The target is a RelA/SpoT domain-containing protein from Brevibacterium.

Target sequence: MVEKLGDREKGLDLSRMQDIGGCRILVSDIAQVRTVEAAILDVWAAQVAKVDDYIEYPRKSGYRAVHIVVKRDNLPIEVQIRSRRMHEWAEFVERMSVHFGRNLKQDAGDHPVQILARTMAETYRLEEEQKRVPLDLIDKANRQIAEVNKLLTASVEKQEGAS

Starting minibinder: MAKIPPLTIIFDNKEYGLIILEMVIELLYKVLDNGEPDSEEEDEISEDEEGRKVVRLFPKPGETLEEYIEKIREKVEEAIEELEEEQ

The predicted pose of the binder on its target:
Amino acid sequence: MVEKLGDREKGLDLSRMQDIGGCRILVSDIAQVRTVEAAILDVWAAQVAKVDDYIEYPRKSGYRAVHIVVKRDNLPIEVQIRSRRMHEWAEFVERMSVHFGRNLKQDAGDHPVQILARTMAETYRLEEEQKRVPLDLIDKANRQIAEVNKLLTASVEKQEGAS
Amino acid sequence: MAKIPPLTIIFDNKEYGLIILEMVIELLYKVLDNGEPDSEEEDEISEDEEGRKVVRLFPKPGETLEEYIEKIREKVEEAIEELEEEQ
């Protein structure tokens, strides 16, 4: 049990809950993410083992969230705080990973879904920061959406045959 | 005023399920405040690809914090029972 916890921290699959478990809190926007984060750190200051701020320092995949590891009864529990847009992003990548039978959540890779996911993350970040989304980013996203749609069409036709 | 947020609770054994349940209850009382729920999604117990129990909870319109907490307890305990029956 203890050995698994140490090795898991080295594994760097930060888009999913730690191996042992935890909870995820879904809020509407970044301001509420920061409010909940601050409150947890205030209430449980002595029990917090780790804070990873993937909003300030997003993963290369485009994953954003705040992860807080709280120790209770000497066991680590992961709390993930996500805005609605961060959760929509994570659910998209998860659904695509299941559909294509690939781990598309990892930081490395040039699968068309991964390329689109990075563009989506940049678009969502700008929206959440109340900034204008540049037209060239929108055009890029539209081309990437077209590429993913081609793959989805081909994959659905094969999977309908395999049912 | 903070709203009561939807929650996802994930665990693969009884000890963690109970510890996370107690932590979540404390979080709702100490960190989060009551607000009007705005979800019509149904609560759900499922499993992820690793076989861990996944409990998704959504506050309902008119549900008090105490009612939501009791629902969380019931769903986590139900998921624990399912886990024990699979063993």
């Amino acid at each position: 049990m203890v050995e698994k916890l140490g090795d898991r921290e080295k594994g760097l699959d930060l888009s999913r809950m730690q191996d042992i478990g935890g909870c995820r809190i879904l809020v509407s926007d970044i301001a509420q993410v920061r409010t909940v984060e601050a409150a947890i750190l205030d209430v449980w200051a002595a029990q917090v083992a780790k804070v990873d701020d993937y909003i300030e320092y997003p993963r290369k995949s485009g994953y954003r969230a705040v992860h807080i590891v709280v120790k209770r009864d000497n066991l680590p529990i992961e709390v993930q705080i996500r805005s609605r847009r961060m959760h929509e992003w994570a659910e998209f990548v998860e659904r695509m990973s299941v559909h294509f039978g690939r781990n598309l959540k990892q930081d490395a890779g040039d699968h068309p879904v991964q390329i689109l996911a990075r563009t989506m993350a940049e678009t969502y970040r700008l929206e959440e920061e109340q900034k204008r989304v540049p037209l060239d980013l929108i055009d890029k996203a539209n081309r990437q959406i077209a590429e993913v749609n081609k793959l989805l069409t081909a994959s659905v036709e094969k999977q309908e045959g395999a049912s | 005023m903070a709203k009561i947020p939807p929650l996802t609770i994930i665990f693969d054994n009884k000890e963690y399920g109970l510890i996370i349940l107690e932590m979540v209850i404390e979080l709702l009382y100490k960190v989060l405040d009551n607000g009007e729920p705005d979800s019509e999604e149904e609560d759900e117990i499922s499993e992820d690809e690793e076989g861990r129990k996944v409990v998704r909870l959504f506050p309902k319109p008119g549900e008090t914090l105490e009612e939501y907490i009791e629902k969380i307890r019931e769903k986590v305990e139900e998921a624990i029972e399912e886990l024990e029956e699979e063993q």

Every structure here, and every rise, fall or tie in binding, comes from computation rather than measurement.

How do M23L and V31G affect the binder's affinity? Both sit in its first helix, where M23 rests against the target's W44, R72, I77 and V79, and V31 only grazes V36 and A39. There is no discernible effect on predicted affinity, so the starting design remains the template, the best design so far. L23 keeps the target's W44 and I77, and G31 makes no lasting contact. Methionine's longer reach seems dispensable.

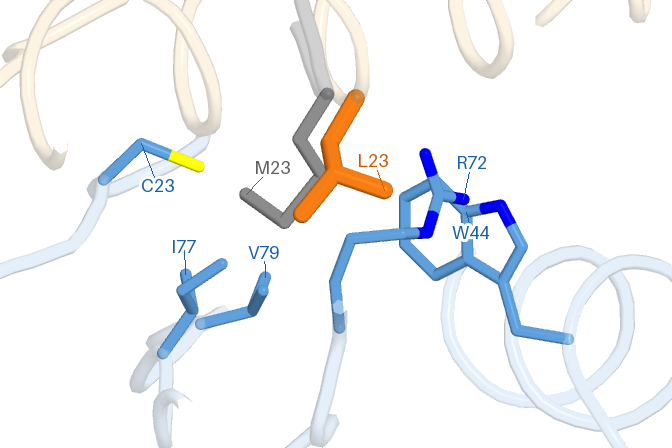
M23L near the target's W44, R72, I77 and V79, with the old side chain gray, the new one orange and target residues blue. These views use one predicted model apiece and draw its polar contacts as dashes; the description keeps to bonds found in a majority of the models.

Does I19R compromise binding? The binder's I19, a turn earlier in that helix, leans on the target's R72 and I77. Predicted binding is intact but no better, and the template stays. R19 gives up both contacts, forms a salt bridge with the target's D73 and touches L75, plausibly an even trade.

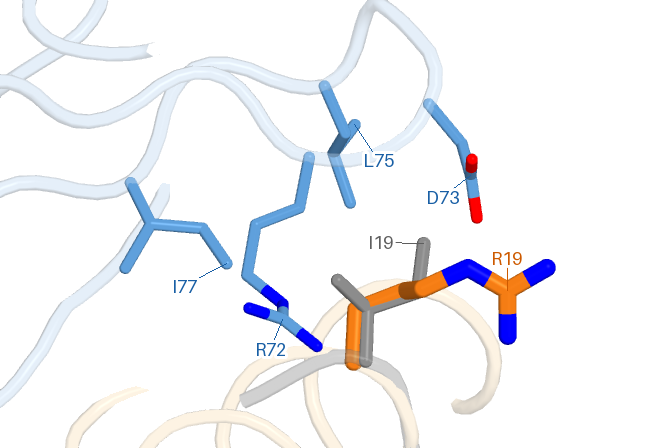
I19R with the target's R72, D73, L75 and I77.

Do I19M and L27R make this a weaker binder in the prediction? While I19 meets the target's R72 and I77, the binder's L27 lies in a hydrophobic patch formed by I25, I40 and W44. Yes, the variant is predicted to be weaker and is dropped. M19 keeps the old contacts and adds L75, but R27 holds only W44 and brings its positive charge near the target's R72. Losing leucine from the greasy patch is the likelier cause, though the edits are not separated.

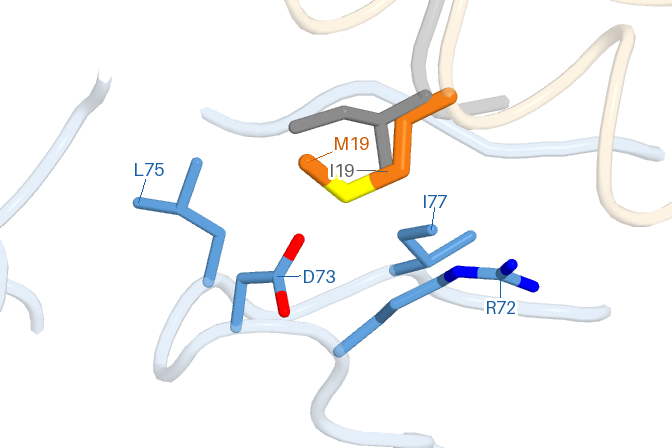
I19M with the target's R72, D73, L75 and I77.

Is it true that M23R and L27Y would leave binding unaffected? The original methionine and leucine flank the target's W44, with M23 also reaching R72, I77 and V79, and L27 reaching I25 and I40. No, predicted binding drops sharply, and the template stands. R23 hydrogen-bonds to the target's Q47, but loses I77 and V79 and sits beside the like-charged R72. Y27 keeps the leucine's partners and adds V36. Repulsion or the bulk of two large side chains could be responsible.

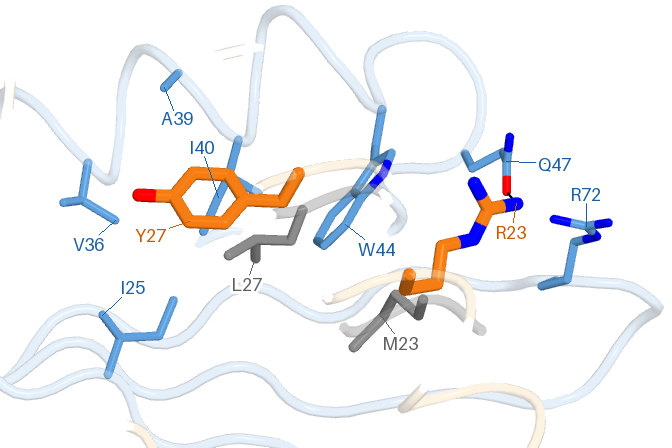
M23R and L27Y with the target's I25, I40, W44, Q47 and R72.

Is the variant with P6E and M23S predicted to bind more tightly or more loosely than the template? P6, in the binder's first strand, touches the target's L26 and shares a backbone hydrogen bond with it, while M23 covers W44, R72, I77 and V79. More tightly, the prediction says, and this variant becomes the template. E6 keeps both links to L26 and adds a salt bridge to the target's R84. S23 still touches W44 and now hydrogen-bonds to R72. Each edit gives a target arginine a polar partner, and either or both may explain the gain.

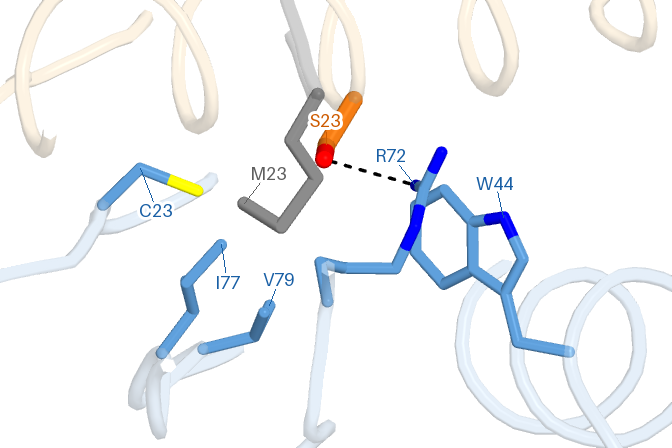
M23S with the target's C23, W44, R72, I77 and V79.

Is binding gained or reduced with I10M? The binder's I10, further along the first strand, makes a backbone hydrogen bond to the target's G22. Neither: predicted binding is unchanged, and I10 stays. M10 makes the same bond, as one would expect of a contact that does not use the side chain.

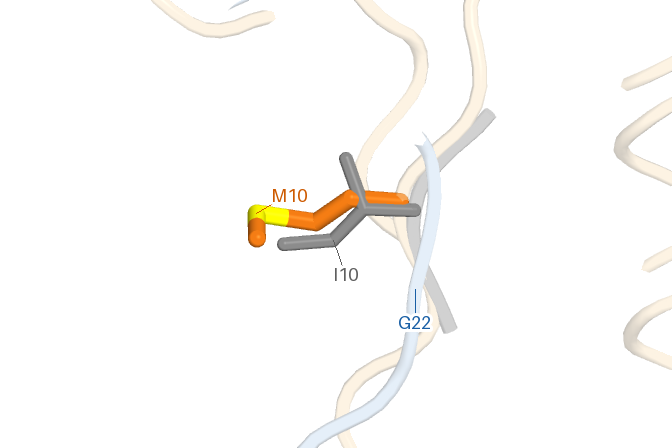
I10M beside the target's G22.

What does L27M do to affinity? In the current template, the binder's L27 nestles against the target's A39, I40 and W44. Predicted affinity decreases, so the leucine is kept. M27 touches I25 and I40 but loses A39 and W44. This edit comes alone and preserves hydrophobicity, which suggests that shape matters too: a compact, branched leucine seems to fit better than a flexible methionine.

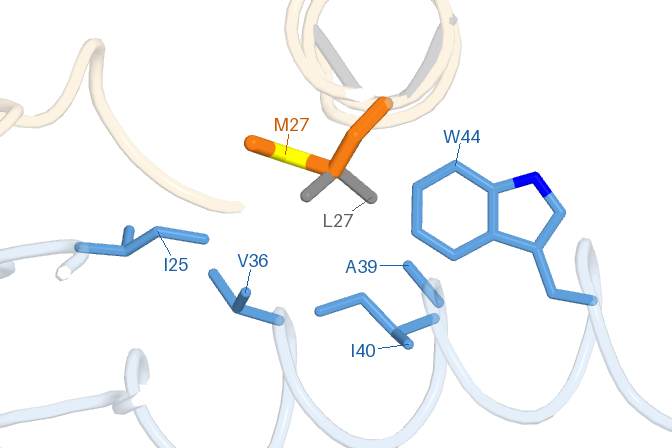
L27M with the target's I25, V36, A39, I40 and W44.

Does A2S compromise binding? A2, in the binder's N-terminal loop, just brushes the target's Q32. No, binding holds steady in the prediction, and the template is unchanged. S2 has no persistent partner on the target, and the alanine probably had little to lose.

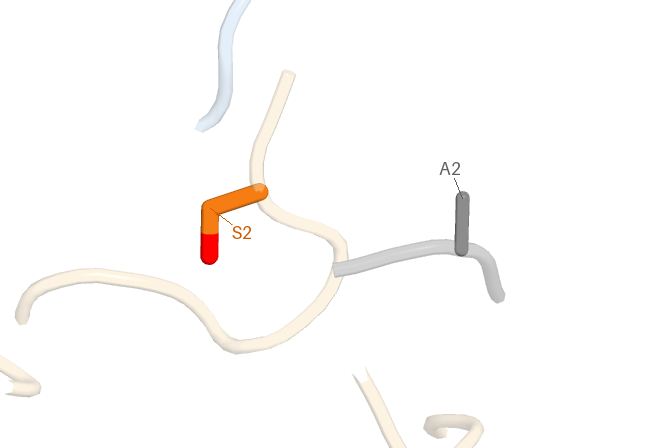
A2S, with the old binder laid onto the new pose and no target residue close enough to draw.

Is Y16L predicted to make the binder weaker? Y16, early in its first helix, lies against the target's I20, L75 and P76 and hydrogen-bonds to the P76 backbone. No, predicted binding is about the same, and the template keeps its tyrosine. L16 loses the hydrogen bond and only skims the surface. The ring's contacts apparently count for less than their appearance suggests.

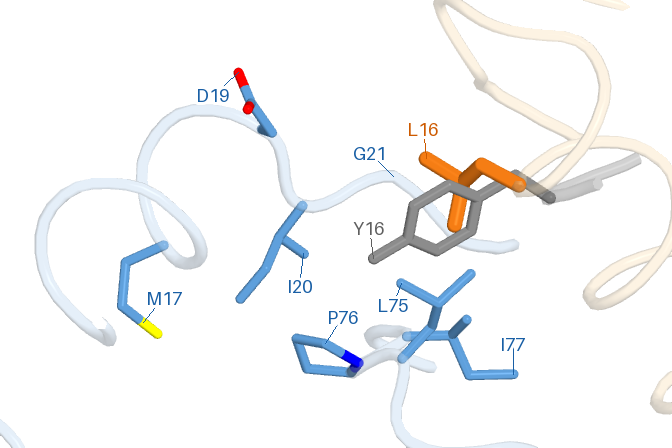
Y16L with the target's I20, G21, L75, P76 and I77.

Would I9G and I19Q leave binding unaffected? I9, in the binder's first strand, makes only glancing contact with the target's G22 and C23, while I19 rests on R72 and I77. No, predicted binding falls steeply, and both edits are discarded. Q19 keeps those partners, adds L75 and hydrogen-bonds to D73, and G9 is as lightly engaged as before. The contacts don't explain the loss. Glycine may loosen the strand that pairs with the target, but this variant cannot show that.

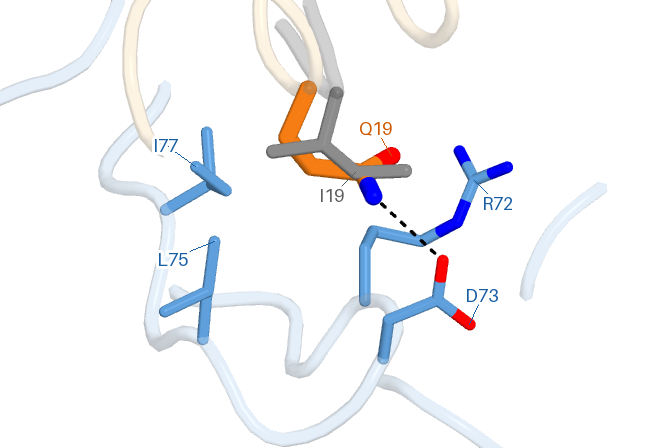
I19Q with the target's R72, D73, L75 and I77.

Is the P5R variant predicted to bind more tightly or more loosely? P5, at the start of the binder's first strand, sits against the target's I25. It is predicted to bind more tightly and becomes the template, carrying P6E and M23S along. R5 makes a backbone hydrogen bond with the target's L26 and lies along L26, V27 and S28, while the binder's I4 takes over I25. Unlike proline, arginine has a backbone NH to donate, so better strand pairing is a likely reason. The gain comes even though R5 is near the target's positive R84 and the binder's E6 loses its salt bridge there.

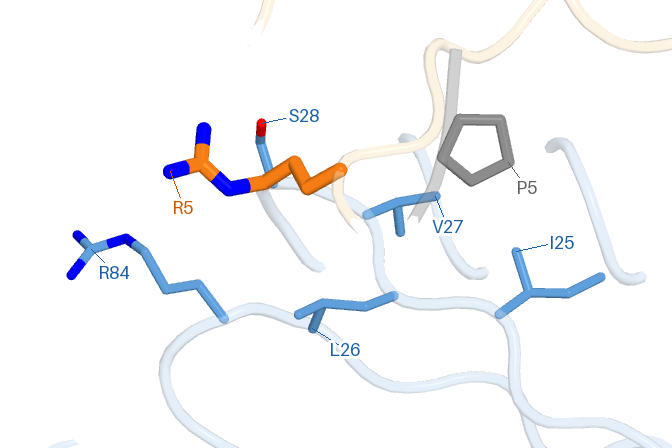
P5R with the target's I25, L26, V27, S28 and R84.

Is binding gained or reduced with E6P and E50K? The binder's E6 touches the target's L26 and bonds to its backbone, while E50, in a loop, sits near the similarly negative D19. Predicted binding is reduced, and neither edit is kept. P6 retains both links to L26, and K50 merely brushes Q18, while the binder's R5 loses touch with the target's S28. Proline may constrain the neighboring strand, though the lysine could also be responsible.

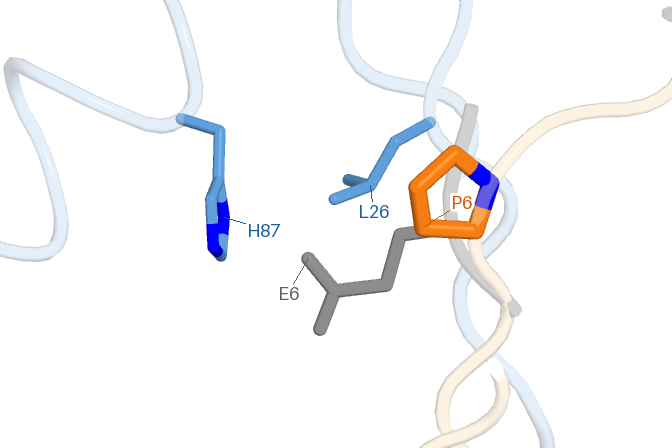
E6P with the target's L26 and H87.

How does Y16T affect affinity? The binder's tyrosine still covers the target's I20, L75 and P76, with its hydrogen bond to the P76 backbone. Computed affinity shows no discernible change, so the template stays. T16 makes only faint contact with I20 and L75. Together with Y16L, this suggests that the position needs neither a ring nor that hydrogen bond.

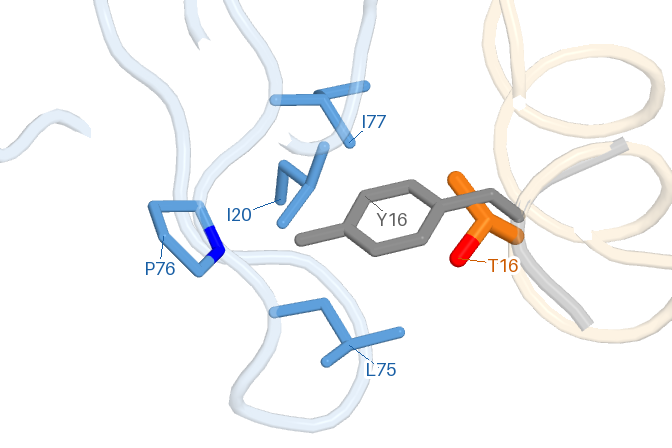
Y16T with the target's I20, L75, P76 and I77.

Do A2F and L32N compromise binding? Both are in binder loops, where A2 now touches the target's T35 and L32 touches V36. No, predicted binding is intact, though without a gain to carry forward. Neither F2 nor N32 keeps a regular contact with the target, so these peripheral touches probably contribute little.

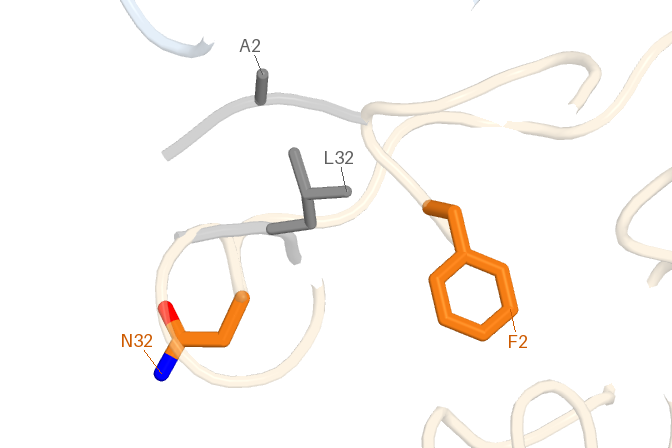
A2F and L32N, with the old binder laid onto the new pose and no target residue close enough to draw.

Are I19E and Y68V expected to weaken the binder? Its I19 now meets the target's R72, D73 and I77, while Y68, in its second helix, has no lasting contact with the target. No, predicted binding is much the same, and the template remains. E19 forms a salt bridge with R72 but also lies near the negative D73, and the binder's S23 loses its hydrogen bond to R72. V68 stays out of the interface. With opposite target charges side by side, the gains and costs at position 19 may cancel.

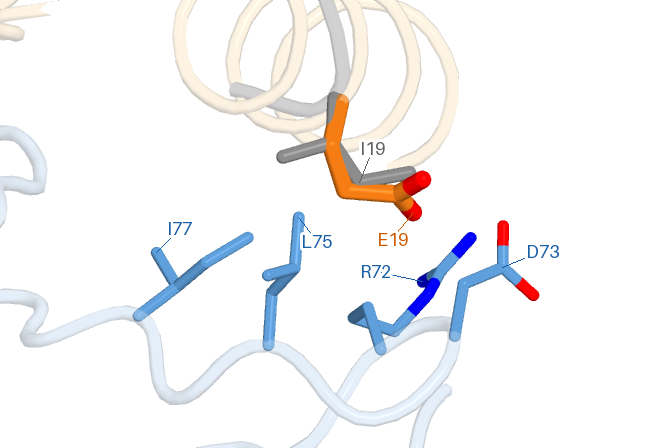
I19E with the target's R72, D73, L75 and I77.

Is it true that Y16F and L27K would leave binding unaffected? The binder's Y16 engages the target's I20, L75 and P76, and L27 is seated against I40 and W44. No, the predicted drop is large, and the variant is set aside. The binder shifts on the target. F16 keeps I20 and L75 but loses P76, while K27 leaves I40, touches V43 and W44, and hydrogen-bonds to Q47. Since greater changes at position 16 are tolerated, the likelier cause is a charged lysine turning away from the hydrophobic patch.

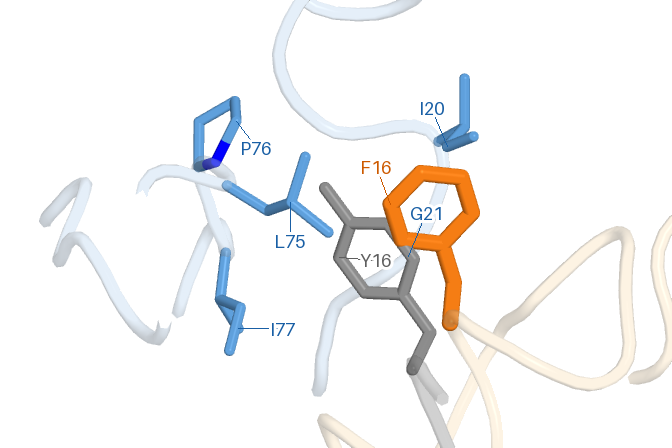
Y16F with the target's I20, G21, L75, P76 and I77.

Is the E15I variant predicted to bind more tightly or more loosely? E15, near the start of the binder's first helix, rests against the target's L75. Neither: it is predicted to bind about as well, and E15 is retained. I15 hardly reaches L75, which may be why a more hydrophobic side chain earns nothing.

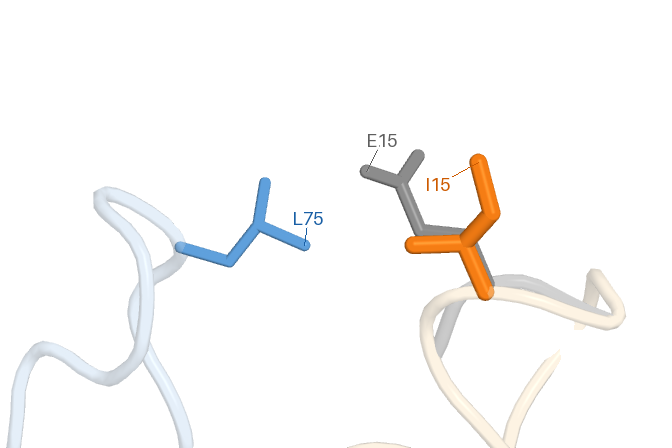
E15I beside the target's L75.

The best design overall carries P5R, P6E and M23S. It is predicted to bind far better than the starting design, and its interface is modelled with confidence.

Final sequence: MAKIRELTIIFDNKEYGLIILESVIELLYKVLDNGEPDSEEEDEISEDEEGRKVVRLFPKPGETLEEYIEKIREKVEEAIEELEEEQ

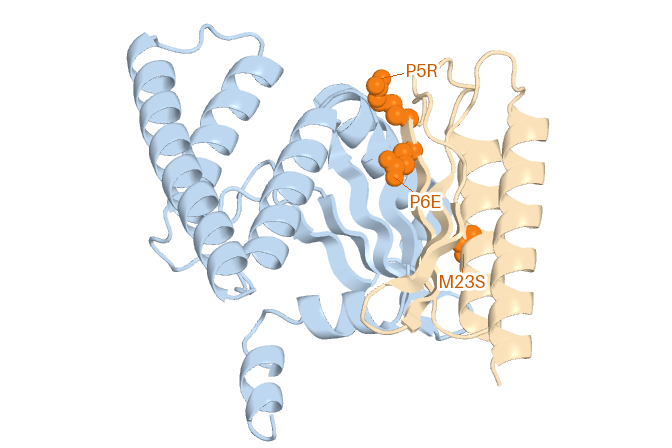
The final complex, with the target pale blue, the binder pale orange and the side chains that differ from the start shown as orange spheres.

For this target, the predictions favor a strand paired with its own and a helix laid over the neighboring hydrophobic surface. Binder positions 5, 6, 8 and 10 make backbone hydrogen bonds to the target's L26, R24 and G22. Arginine in place of proline at 5 is the one improvement traced to a single edit. Glutamate is favored over proline at 6, and glycine at 9 is best avoided, though both conclusions rest on paired edits.

In the helix, the predictions favor leucine at 27, against the target's I40 and W44. Even methionine does worse, as do the paired variants carrying arginine, lysine or tyrosine there. At 23, a small serine that touches the target's W44 and hydrogen-bonds to R72 suits the best design, while arginine, with its like charge, looks risky. The binder's E26 also engages W44 and forms a salt bridge with R72, and its I20 and V24 cover the target's G21 to C23, but these positions go untested. The substitutions tried at binder positions 2, 10, 15, 16, 31 and 32 bring no predicted gain, and neither does a charge of either sign at 19.